Interviewer: The target is the PpiC domain of the chaperone SurA from Albidiferax ferrireducens.

Target sequence: VTQSRARHILLRVSPQLTESAARDKLNEFKKRVAAGQADFAALARDHSQDGSAAQGGDLGWANPGMFVPEFEAVMNSLTPGQISEPLVSRFGVHLIQLME

Starting binder: SEAREILEEIGKGPRARRRALRRLKRLAKRMPPRRRRLVERAIERIEREESDFFFYRLMGIISQGESDEVLERLLRQ

Folding the sequences together gives this model.
Amino acid sequence: VTQSRARHILLRVSPQLTESAARDKLNEFKKRVAAGQADFAALARDHSQDGSAAQGGDLGWANPGMFVPEFEAVMNSLTPGQISEPLVSRFGVHLIQLME
Amino acid sequence: SEAREILEEIGKGPRARRRALRRLKRLAKRMPPRRRRLVERAIERIEREESDFFFYRLMGIISQGESDEVLERLLRQ
Repeated sequence: VTQSRARHILLRVSPQLTESAARDKLNEFKKRVAAGQADFAALARDHSQDGSAAQGGDLGWANPGMFVPEFEAVMNSLTPGQISEPLVSRFGVHLIQLME
Repeated sequence: SEAREILEEIGKGPRARRRALRRLKRLAKRMPPRRRRLVERAIERIEREESDFFFYRLMGIISQGESDEVLERLLRQ
């Protein structure tokens, strides 16, 4: 695969939100989305601390090497439609969904 | 390449971020006018938003020689 399209929710780790708490929050989001009880894009708009939040977390199409390696590794392990486990990167904690 | 070197500094602390941004500003001055304007808009977001995830994506696009249209799409996010 030369291009991937993904969306994500980023929570930054801070004194107000620990890494562990961020992981727990994103796991709760994942469970609600999987159960059909929440919309990933709405959760991204409401909670994500990345600029993509306004577009429901959509990151668009990307060639290999355009994301930080730890993010890209998890994204590459997903199948279309799959939502990742929470992932820690140098930028915070992410919930990733592969779209295509 | 210069873009790849800048990319590798992102996320390594405030001092590294400042160096990366200075290098990007210098690199932008050597770009064609349309690309320079797009990259300068991205720089303004980096200075305002402080998100290194966005900065890393920008440098990935530049290092791979992607088109101005790809840069425009990034800026719309």

Designer: All the structures and outcomes here are computed predictions, with no measurement behind them.

Interviewer: Binder Y56, in helix 4, rests against target F67, V68 and F91. What does Y56P do?

Designer: By the model, the mutant is far less likely to bind. It has no reliable placement on the target. Proline removes the aromatic ring and lacks the backbone NH that a helix uses for hydrogen bonding, so both packing and helix probably suffer.

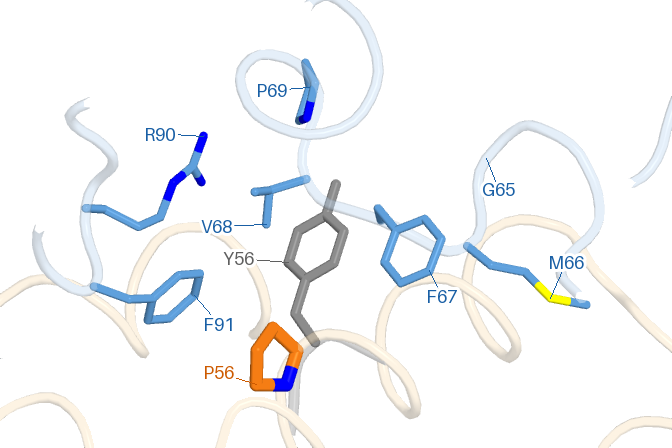
Y56P near target F67, V68 and F91, with the old side chain gray, the new one orange and target residues blue. Throughout, dashed lines are the polar contacts of just the one model drawn; the description keeps to bonds found in a majority of the models.

Interviewer: On the same helix, F53 sits among target H8, L59, F67, F71, F91 and H94. What about F53Q?

Designer: Predicted binding becomes far less likely, and the model cannot settle on a complex. The pocket is largely aromatic and nonpolar, so a flexible, polar amide is presumably a poor substitute for a phenyl ring.

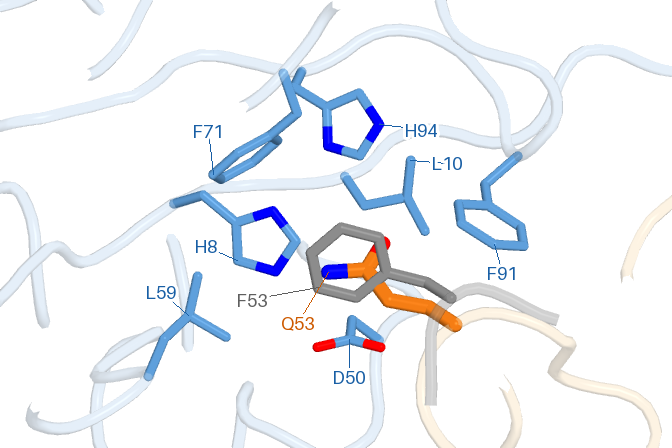
F53Q with target H8, L59, F71, F91 and H94.

Interviewer: The binder's C-terminal Q77 touches target L59 and hydrogen-bonds to its backbone. How does Q77N fare?

Designer: This mutant is more likely to bind, by the model, and becomes the incumbent. N77 still lies against L59, but without the hydrogen bond. The shorter amide may fit more comfortably, though the contacts don't explain the gain.

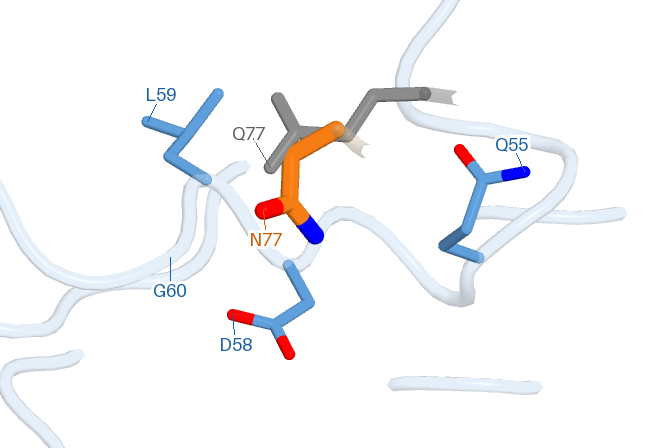
Q77N beside target D58, L59 and G60.

Interviewer: In that incumbent, Q64 on helix 4 only grazes target P64 and G65. And with Q64N?

Designer: The model finds it about as likely to bind, so Q64 stays. N64 hydrogen-bonds to the backbone of target P64, and binder V70 meets target M66, but these additions bring no clear advantage.

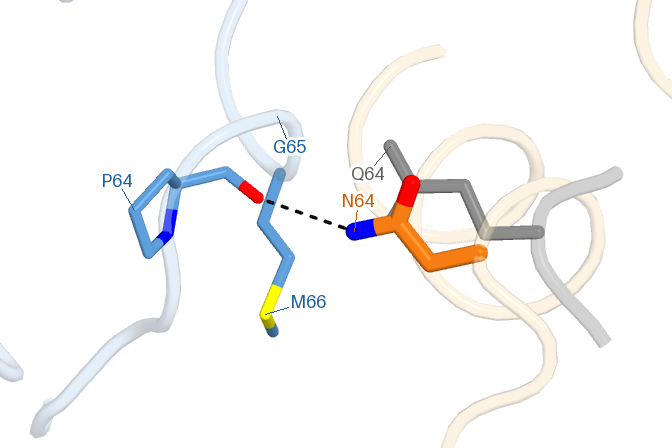
Q64N alongside target P64, G65 and M66.

Interviewer: F53Y adds a hydroxyl to the binder ring surrounded by target H8, L59, F67, F71, F91 and H94. What follows?

Designer: The mutant is far less likely to bind, according to the model, and no convincing bound arrangement emerges. My inference is that the pocket lacks either room for the hydroxyl or a partner to compensate for burying it.

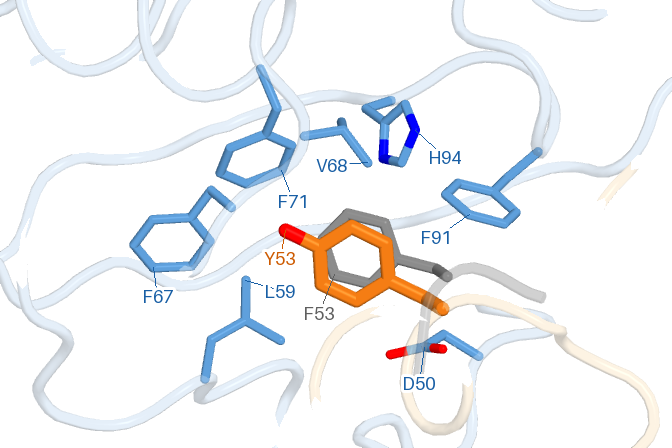
F53Y among target L59, F67, F71, F91 and H94.

Interviewer: Binder E66, in a loop, makes only glancing contact with target N63. What is the result of E66I?

Designer: Binding is less likely in the prediction. I66 brushes N63 just as lightly, so the contacts offer little explanation. Perhaps this loop position prefers a polar side chain to a branched, greasy one.

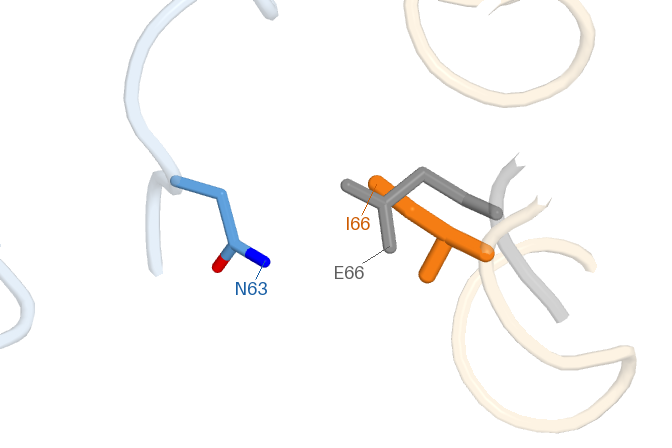
E66I next to target N63.

Interviewer: Binder R57, on helix 4, hydrogen-bonds to the backbone of target L59 and leans on L59 and F67. What does R57Q change?

Designer: It leaves the design less likely to bind, by the model. Q57 keeps F67 but loses both interactions with L59, while binder F53 picks up target D50. Glutamine probably lacks the reach to make arginine's backbone bond.

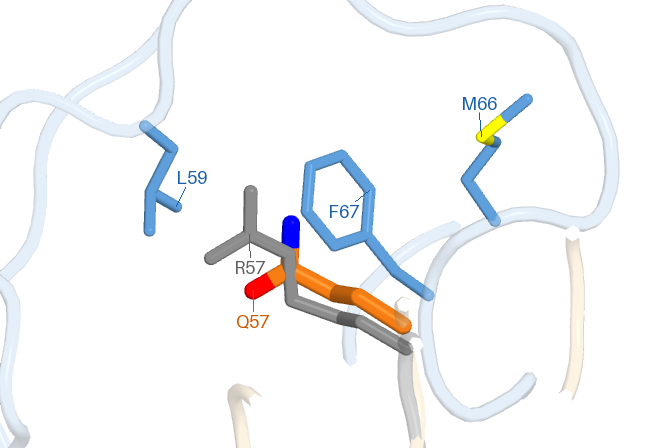
R57Q with target L59, M66 and F67.

Interviewer: Just before that helix, binder loop residue D52 lies against target F91. How about D52T?

Designer: The model rates it far less likely to bind and gives no trustworthy pose. Aspartate often stabilizes the start of a helix, so it may help position binder F53. That is conjecture, since the F91 contact alone doesn't explain so large a drop.

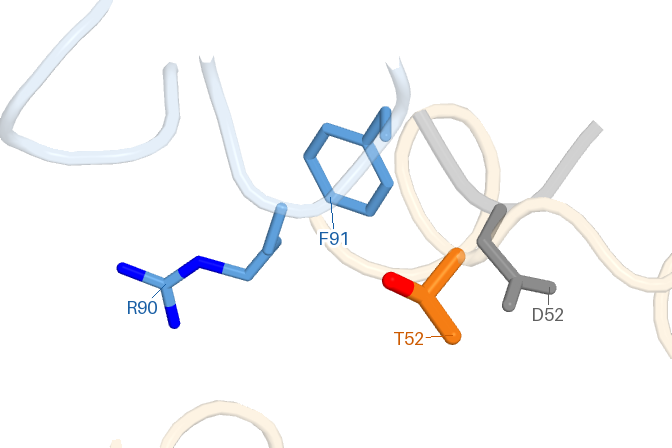
D52T near target R90 and F91.

Interviewer: R57E reverses the charge of the binder residue that touches target F67 and bonds to the L59 backbone. What happens?

Designer: This one is far less likely to bind, by the model, with no dependable placement. Glutamate is short, like glutamine, and also cannot donate a hydrogen bond to a backbone carbonyl. Its negative charge may be unwelcome near target D58 too, which could explain the larger loss.

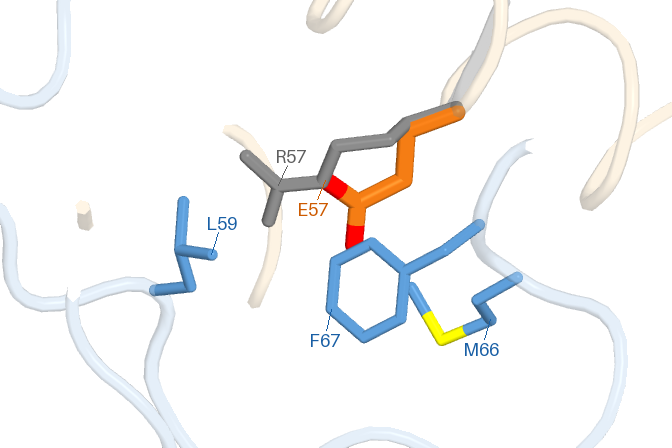
R57E laid onto the earlier design's pose, with target L59, M66 and F67.

Interviewer: Y56F takes the hydroxyl off the binder ring lying on target F67, V68 and F91. Does that matter?

Designer: Yes, the prediction makes binding less likely. F56 touches the same residues, so no lost contact accounts for it. The hydroxyl may supply useful bulk or polarity at the edge of the patch.

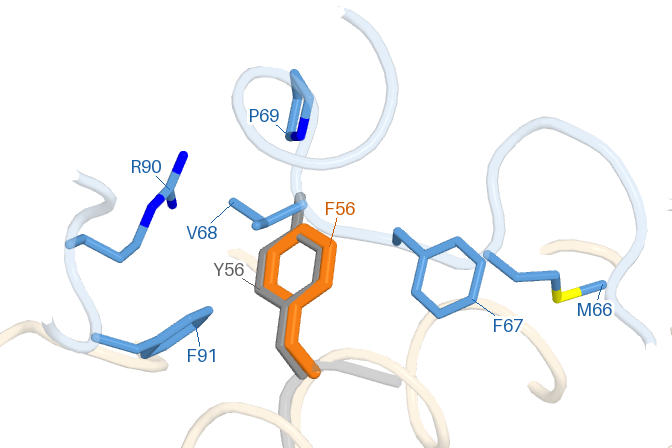
Y56F against target F67, V68 and F91.

Interviewer: Back at binder E66, with its faint touch on target N63, what does E66V give?

Designer: A mutant less likely to bind, by the model. V66 skims target N63 and M66, and binder Q64 gains a hydrogen bond to the backbone of target P64. As with isoleucine, losing the charge or adding a branch near the backbone may disfavor the loop's shape.

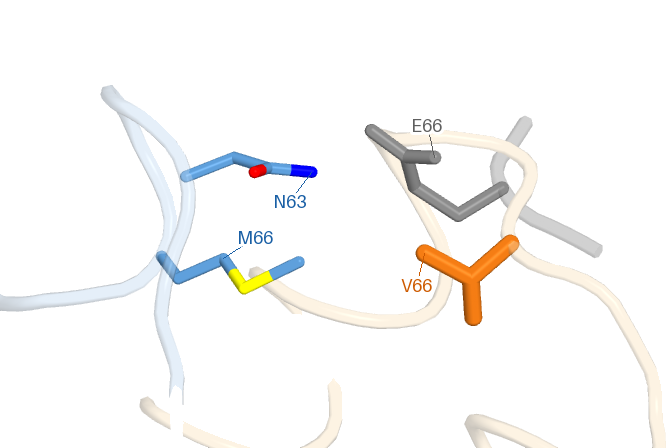
E66V beside target N63 and M66.

Interviewer: Binder G11, in another loop, scarcely reaches target R90 and F91. What comes of G11R?

Designer: The model judges it less likely to bind. R11 presses against target R90, bringing like charges together, and their repulsion plausibly outweighs the added packing. Losing glycine's flexibility could also contribute.

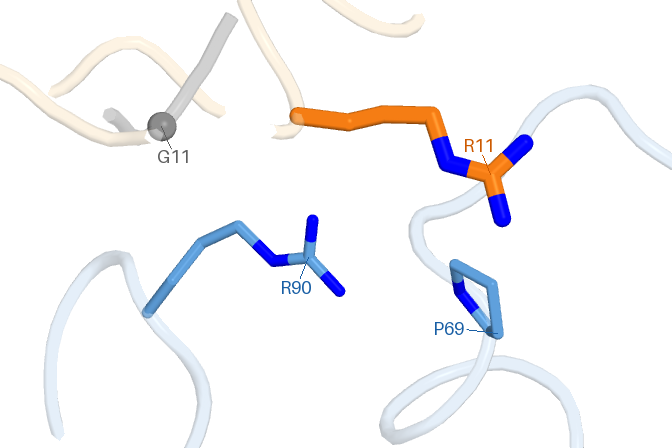
G11R, with the old binder laid onto the new pose, near target P69 and R90.

Interviewer: Binder G60, within helix 4, has no consistent contact with the target. What about G60A?

Designer: Binding becomes more likely, by the model, so the incumbent now carries Q77N+G60A. The new methyl group meets target M66, and binder Q64 settles against target G65. Alanine also favors a helix more than glycine does, so both nonpolar packing and a steadier helix may help.

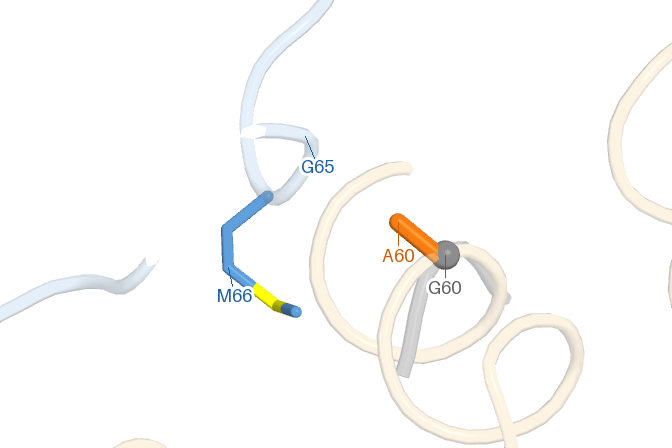
G60A by target G65 and M66.

Interviewer: Y56W enlarges the binder ring that contacts target F67, V68 and F91. How does it compare?

Designer: The predicted likelihood of binding is essentially unchanged, and the incumbent keeps Y56. W56 retains those partners and extends to target M66 and P69. There seems to be room for a larger ring, but no reward. Tryptophan, like tyrosine, has a polar group, which may be what phenylalanine lacks.

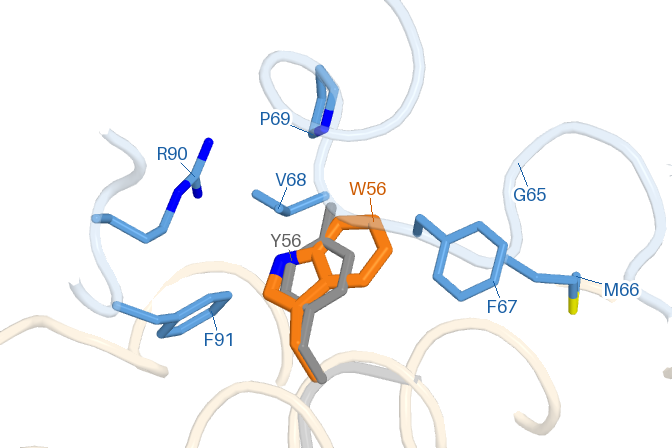
Y56W with target M66, F67, V68, P69 and F91.

Interviewer: And F53L, where the binder's phenyl ring fills the pocket of target H8, L59, F67, F71, F91 and H94?

Designer: By the model, that is far less likely to bind. L53 keeps H8, L59 and F91 but loses F67, F71 and H94. Binder E50 and Q64 lose hydrogen bonds to the backbones of target G51 and G65, respectively, and E50 is no longer close to target D50. Being nonpolar is apparently not enough, as the pocket seems to need phenylalanine's size and flat shape.

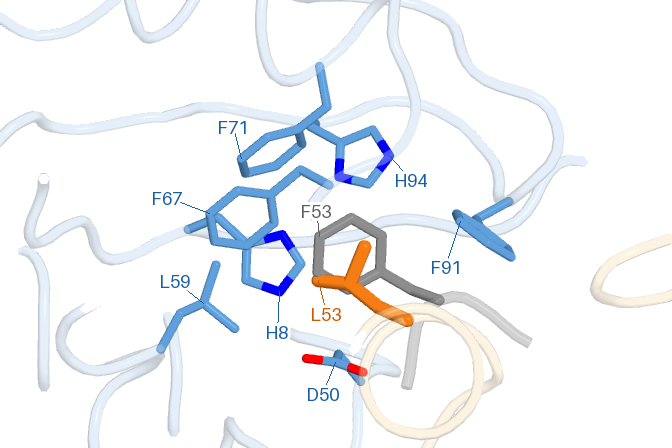
F53L amid target H8, L59, F67, F71, F91 and H94.

Interviewer: Binder loop residue E50 hydrogen-bonds to the backbone of target G51 and sits near the similarly charged target D50. What does E50I do?

Designer: The mutant is more likely to bind, by the model, and takes over as incumbent. I50 rests against target R12, giving up the G51 bond. Binder F53 gains contact with target D50, while binder S51 loses its hydrogen bond to D50 and binder Q64 leaves target G65. Trading repulsion for packing may explain the gain, although binder E49 now approaches D50, so any relief is probably partial.

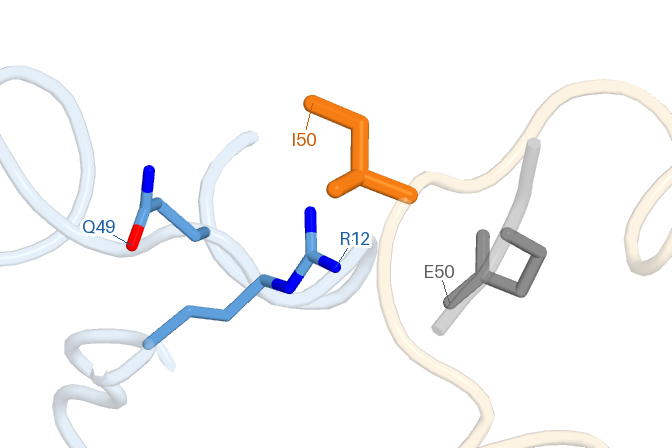
E50I, with the old binder laid onto the new pose, beside target R12 and Q49.

Interviewer: Which design comes out best overall?

Designer: The one with E50I+G60A+Q77N. By the model, it is far more likely to bind than the starting binder, and its interface is predicted with confidence.

Final sequence: SEAREILEEIGKGPRARRRALRRLKRLAKRMPPRRRRLVERAIERIEREISDFFFYRLMAIISQGESDEVLERLLRN

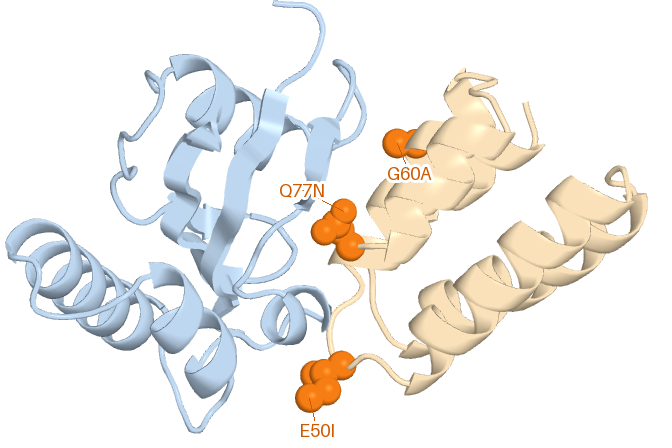
The whole final complex, with the target pale blue, the binder pale orange and the side chains changed by E50I+G60A+Q77N as orange spheres.

Interviewer: So what does this target want from a binder?

Designer: The predictions favor a helix laid across the target's aromatic, nonpolar surface, anchored by binder F53 in the pocket of target H8, L59, F67, F71, F91 and H94. Glutamine, tyrosine and leucine are all very costly there. Binder position 56 suits tyrosine or tryptophan over target F67, V68 and F91. Position 57 suits arginine, which reaches the backbone of target L59, and position 52 strongly prefers aspartate to threonine.

Around that core, they favor alanine at binder position 60 against target M66, isoleucine at 50 against target R12, and asparagine at 77 against target L59. Binder position 64 accepts either glutamine or asparagine.

In the binder, they argue against proline or phenylalanine at 56, a shorter or acidic side chain at 57, branched nonpolar residues in place of E66, and arginine at 11 beside target R90. Added contacts alone do not guarantee better predicted binding.